Student: An arginine on a target loop meets several binder side chains at once. The target is a Bacteroidota protein containing an L,D-transpeptidase catalytic domain, and the binder is a nanobody, numbered sequentially.

Target: MLQRTLIPAILLWCSFSACNSNSTEDRQPPDYIPPQCTQLLWVQVLHPSDTVGQLVCFERMDAEWHSKDTFRVSIGRNGLAAAEGSQQQLTLKSVKQEGDGCSPAGLFPLLFVFGYAPSIATQMEYRTMQEDDICVDDLFSADYNQHVSALASRNNSHEKMRRKDEQYKLGIWVGYNAEPVVPGNGSCIFLHIWKKENAPTSGCTAMAEEDMMTILQWLDKDAHPYLLQTTP

Starting nanobody: QVQLVETGGGLVQPGGSLKLSCAASGSIDENFIFGWYRQAPGKQRELVATMVSEVTLYSEDSVKGRFTISRDNAKNTVYLQMNSLKPEDTAVYYCNAHGKGPSDDDYWGQGTQVTVSS

Tutor: That is the target's Arg77. Every structure and binding change here is a computational prediction, not an observation.

Student: The first trial is G101Y, in CDR3. The binder's Gly101 hydrogen-bonds through its backbone to the target's Ser202.

Tutor: It is predicted to impair binding. The variant has no reliable pose, so I can only suggest that a ring crowds the loop.

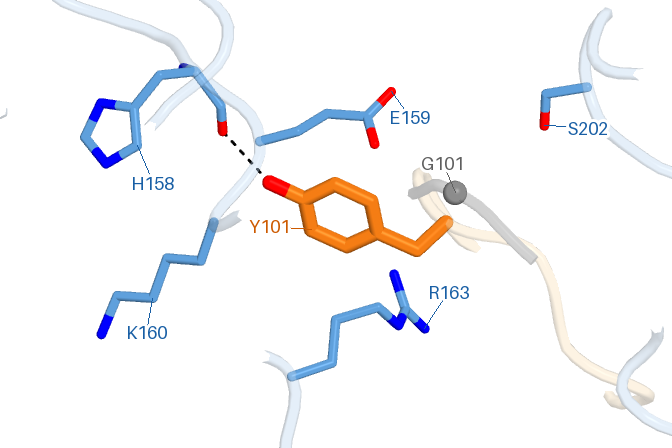
G101Y near the target's Glu159, Arg163 and Ser202, with the old side chain gray, the new one orange and target residues blue. The close-ups each come from a single predicted structure, whose polar contacts are dashed; the discussion ignores those that don't recur across predictions.

Student: Y58V with N96D? Tyr58, in CDR2, rests against the target's Gln97 and Asp100, while Asn96, in CDR3, hydrogen-bonds to Arg77.

Tutor: The modelled interaction gets weaker, and the placement is uncertain. Aspartate might seem to suit arginine, but the two edits cannot be judged separately.

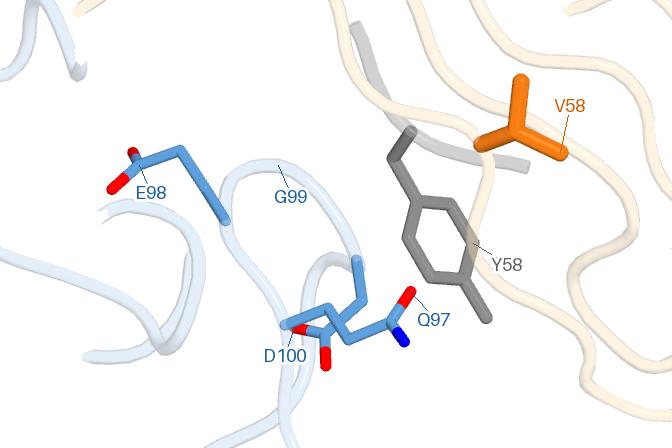
Y58V beside the target's Gln97, Gly99 and Asp100.

Student: D106Q? The binder's Asp106 forms a salt bridge with Arg77.

Tutor: That is computed to be unfavorable. No dependable pose emerges, but losing the negative charge opposite the arginine is a plausible cause.

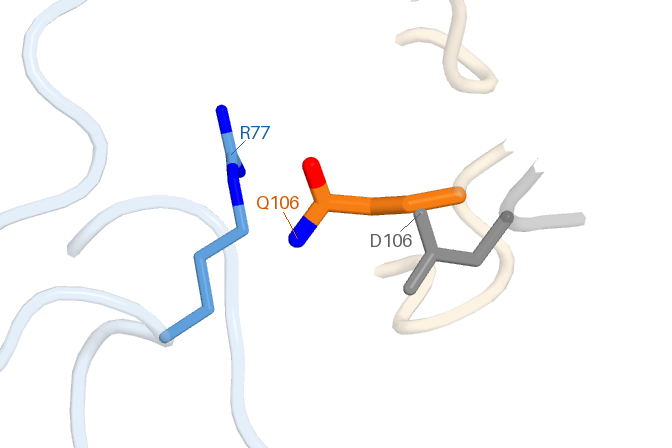
D106Q beside the target's Arg77.

Student: T50R with N96L? Thr50, in CDR2, hydrogen-bonds to the backbone of the target's Gly99, and Asn96 to Arg77.

Tutor: Together they are predicted to diminish binding. The docking is unclear, and either edit could disrupt a polar contact.

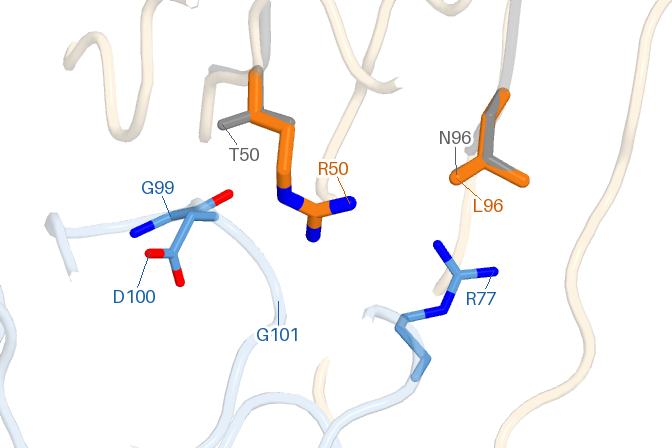
T50R and N96L, laid onto the earlier pose, near the target's Arg77, Gly99 and Asp100.

Student: Y58R with G101R? The old residues touch the target's Gln97 and Asp100, and its Ser202, respectively.

Tutor: The pair is computed to be unfavorable, without a trustworthy pose. Added bulk or positive charge could be responsible, at either position.

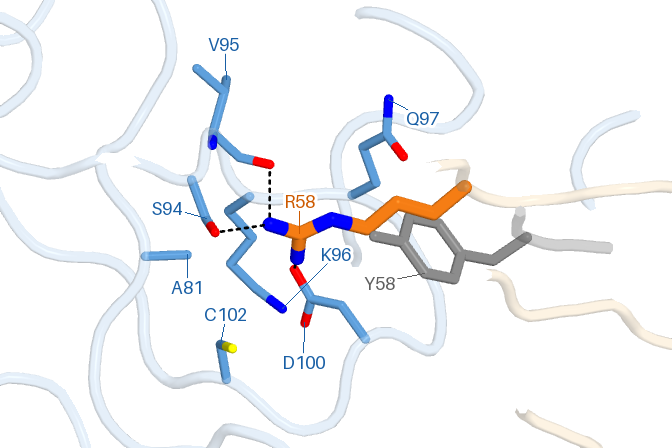
Y58R near the target's Lys96, Gln97 and Asp100.

Student: What about N96Y alone, replacing the amide that bonds to Arg77?

Tutor: It is predicted to impair binding. The geometry is unresolved, but all the replacements so far fit a preference for a small, neutral, polar group.

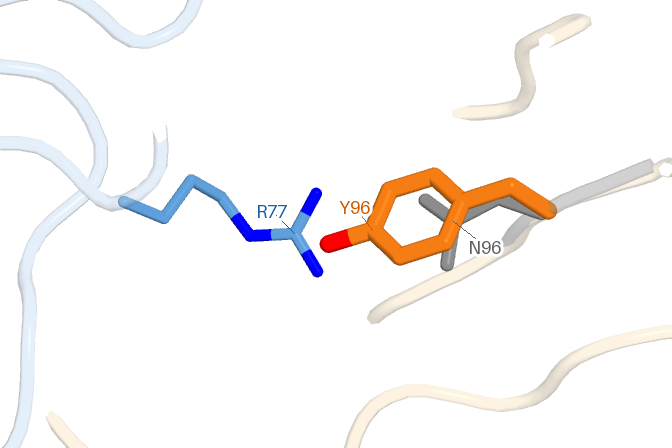
N96Y, laid onto the earlier pose, beside the target's Arg77.

Student: K100Y? The binder's Lys100 hydrogen-bonds to the target's Ser157.

Tutor: The modelled interaction weakens. The pose is doubtful, though a flexible, positive side chain probably suits the target's nearby Asp137 and Glu159 better.

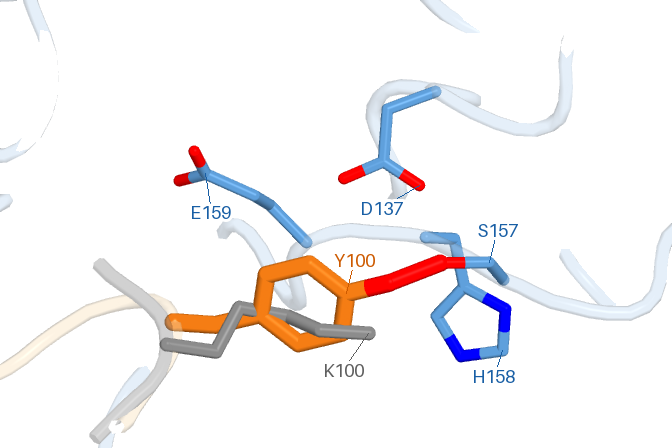
K100Y near the target's Asp137, Ser157 and Glu159.

Student: T50L by itself, where threonine bonds to the target's Gly99 backbone?

Tutor: This is predicted to diminish binding, with no settled placement. Like arginine, leucine is larger and lacks the hydroxyl that presumably fits here.

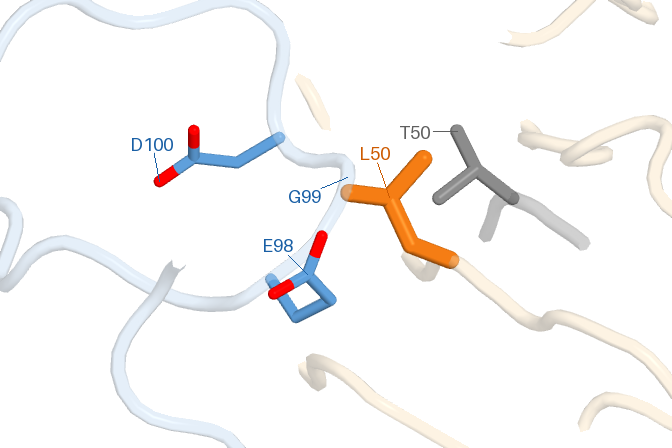
T50L beside the target's Glu98, Gly99 and Asp100.

Student: G101N, at the glycine that bonds to the target's Ser202?

Tutor: It is computed to be unfavorable, again with an uncertain pose. Perhaps even a modest side chain restricts the loop.

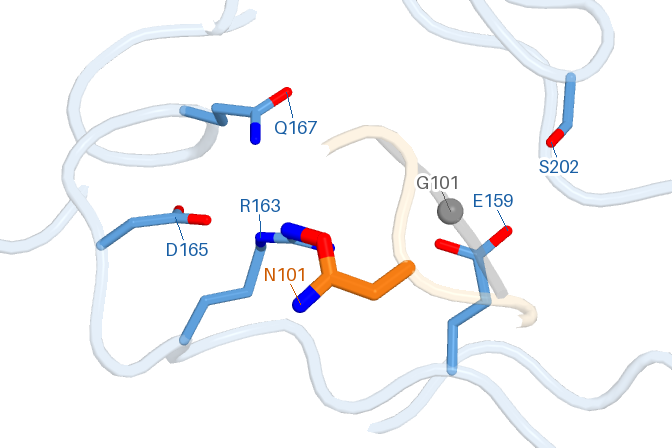
G101N near the target's Glu159, Arg163 and Ser202.

Student: H98F? The binder's His98, in CDR3, lies against Arg77.

Tutor: That is predicted to improve binding, making it the current lead. Phe98 keeps Arg77 and adds the target's Thr201 and Ser202, although the binder's Pro102 loses its backbone bond to the target's Gln167. A larger, nonpolar ring likely fills this spot better, and aromatic faces pair well with arginine.

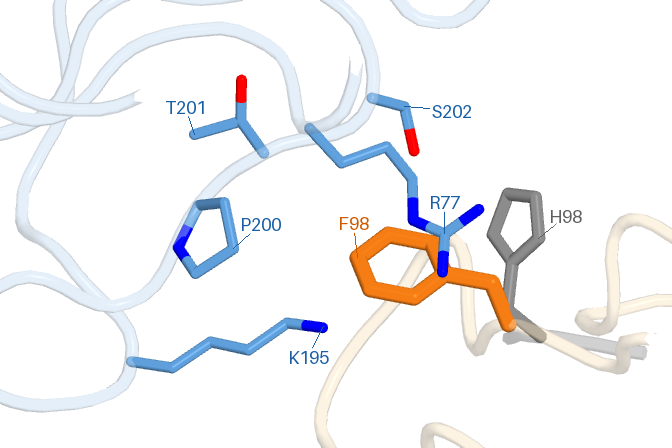
H98F among the target's Arg77, Thr201 and Ser202.

Student: Y58F with P102G? In the current lead, Tyr58 touches the target's Gln97, and Pro102 its Arg163.

Tutor: The modelled interaction gets much stronger, and both edits are carried forward. Phe58 covers the target's Gln97, Gly99 and Asp100, and the Gly102 backbone bonds to Gln167. The binder's Lys100 gains hydrogen bonds to the target's His158 backbone and, through its own backbone, to Arg163. Removing proline may let CDR3 settle, though neither edit is isolated.

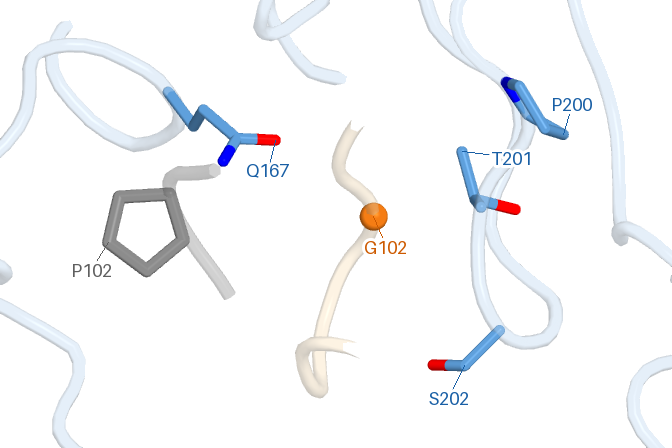
P102G near the target's Gln167, Pro200 and Ser202, with the old binder laid onto the new pose.

Student: F58Y with D104G? Phe58 has the contacts you just described. The binder's Asp104 touches the target's Lys195 and forms a salt bridge with its Lys196.

Tutor: They are predicted to boost binding, so this becomes the current lead. The restored Tyr58 contacts the target's Gln97 and Asp100, while Gly104 only grazes its Lys195 and Pro200. The binder's Gly102 now bonds to the target's Tyr168, and the binder's Ser103 to the target's Gln167 and Ala199 backbone. Flexibility may repay the lost salt bridge, but the credit cannot be divided.

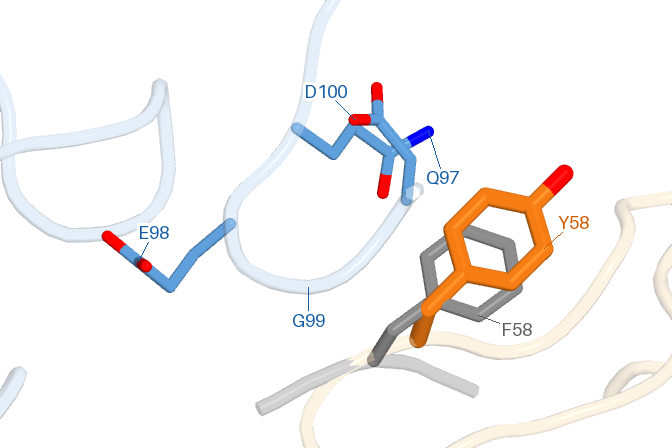
F58Y beside the target's Gln97, Gly99 and Asp100.

Student: F98Y with G101L? Phe98 sits against the target's Arg77, Thr201 and Ser202, and the Gly101 backbone now bonds to its Arg163.

Tutor: The combination is computed to be strongly unfavorable. Tyr98 hydrogen-bonds to the target's Pro200 and Ser202 backbones but leaves Thr201. Leu101 leans on Arg163 without the backbone bond, and the binder's Lys100 meets the target's Glu159 but loses Ser157. Either edit may displace the loop.

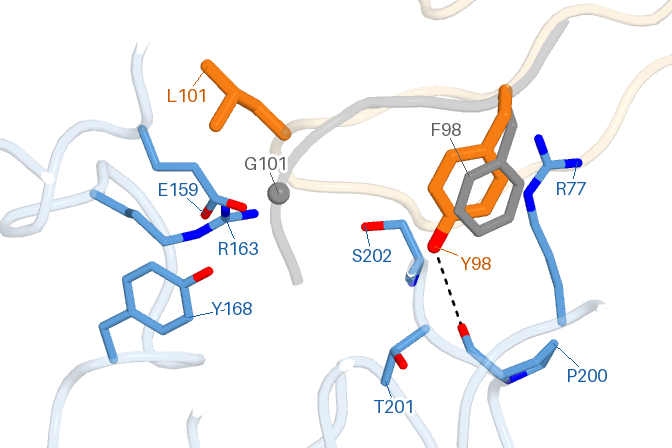
F98Y and G101L among the target's Arg77, Arg163, Pro200 and Ser202.

Student: G101H, at that same glycine bonded to Arg163?

Tutor: The modelled interaction gets much weaker. His101 keeps the bond and adds contact with the target's Glu159, so the contacts don't explain it. The loop may need a backbone shape that glycine adopts most easily.

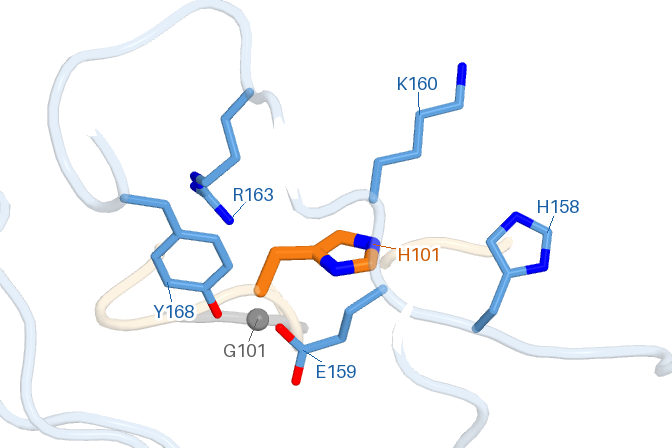
G101H near the target's Glu159, Arg163 and Tyr168.

Student: D105Q? The binder's Asp105 forms a salt bridge with the target's Lys195.

Tutor: It is predicted to improve binding and joins the current lead. Gln105 has no lasting target contact, but Phe98 reaches the target's Pro200. The binder's Ser103 trades its bond to the target's Ala199 for one to the Lys195 backbone, and bonds further to Gln167. Releasing the salt bridge may let these neighbors seat better.

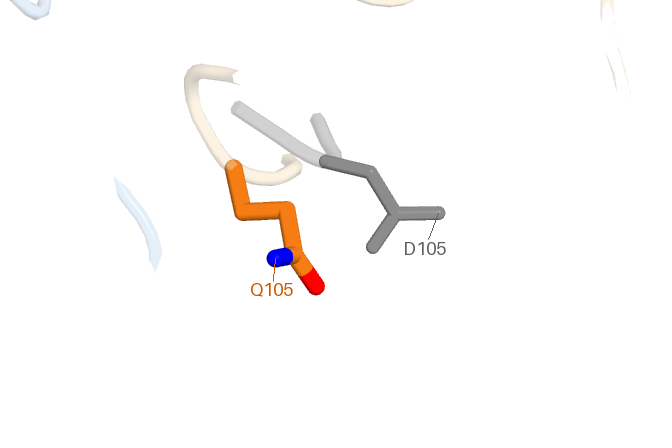
D105Q, with the old binder laid onto the new pose and no target residue close enough to draw.

Student: F34M with G101H? Phe34, in CDR1, makes no consistent target contact, and Gly101 still bonds to Arg163.

Tutor: These are predicted to diminish binding. Met34 likewise stays clear of the target, while His101 touches Glu159 and retains the Arg163 bond. I suspect histidine, given its earlier result.

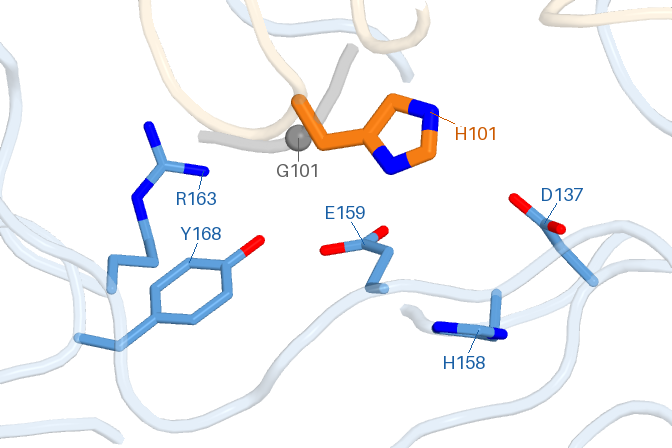
G101H near the target's Asp137, Glu159 and Arg163.

Student: And G101H alone on the current lead, replacing that Arg163-bonded glycine?

Tutor: It is predicted to impair binding greatly. His101 makes the same contacts, but the binder's Lys100 loses its bonds to the target's Ser157 and His158 backbone. A side chain here may unsettle its neighbor. The loss is smaller alongside F34M, for reasons the contacts don't reveal.

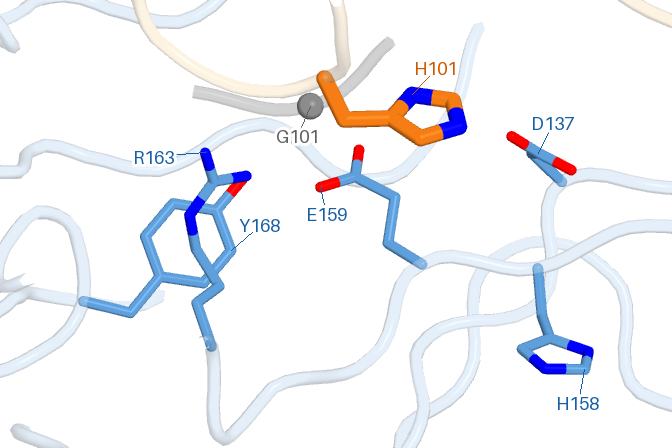
G101H near the target's His158, Glu159 and Arg163.

Student: Which design is best overall?

Tutor: The one carrying H98F, P102G, D104G and D105Q, with Tyr58 restored. It is predicted to bind far better than the start, with a confidently modelled interface.

Final nanobody: QVQLVETGGGLVQPGGSLKLSCAASGSIDENFIFGWYRQAPGKQRELVATMVSEVTLYSEDSVKGRFTISRDNAKNTVYLQMNSLKPEDTAVYYCNAFGKGGSGQDYWGQGTQVTVSS

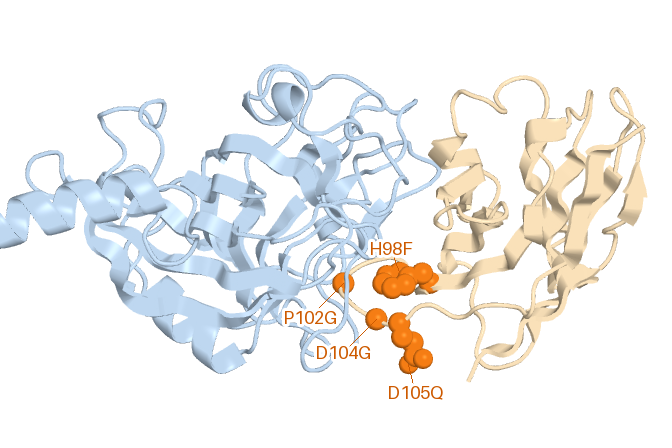
The final complex, with the target pale blue, the binder pale orange and side chains that differ from the start as orange spheres.

Student: So what does this target want from a binder?

Tutor: Around the target's Arg77, the predictions favor a negative Asp106, a small polar Asn96 and a nonpolar aromatic Phe98, which also reaches the target's Pro200 and Thr201. Against the target's loop from Gln97 to Asp100, they favor the binder's Thr50 hydroxyl and an aromatic ring at position 58.

At the CDR3 tip, they favor a positive Lys100, which bridges to the target's Asp137 and bonds to Ser157 and His158. The binder's Gly101, Gly102 and Gly104 offer backbone hydrogen bonds to the target's Arg163, Tyr168 and Pro200, while its small, polar Ser103 engages Gln167 and Lys195. Position 105 does better with neutral glutamine than with aspartate.

The predictions argue against replacing the binder's Gly101, putting bulk at positions 50 or 96, or removing the charges at 100 and 106. They also caution against keeping every salt bridge, since the fit of the whole loop appears to matter more.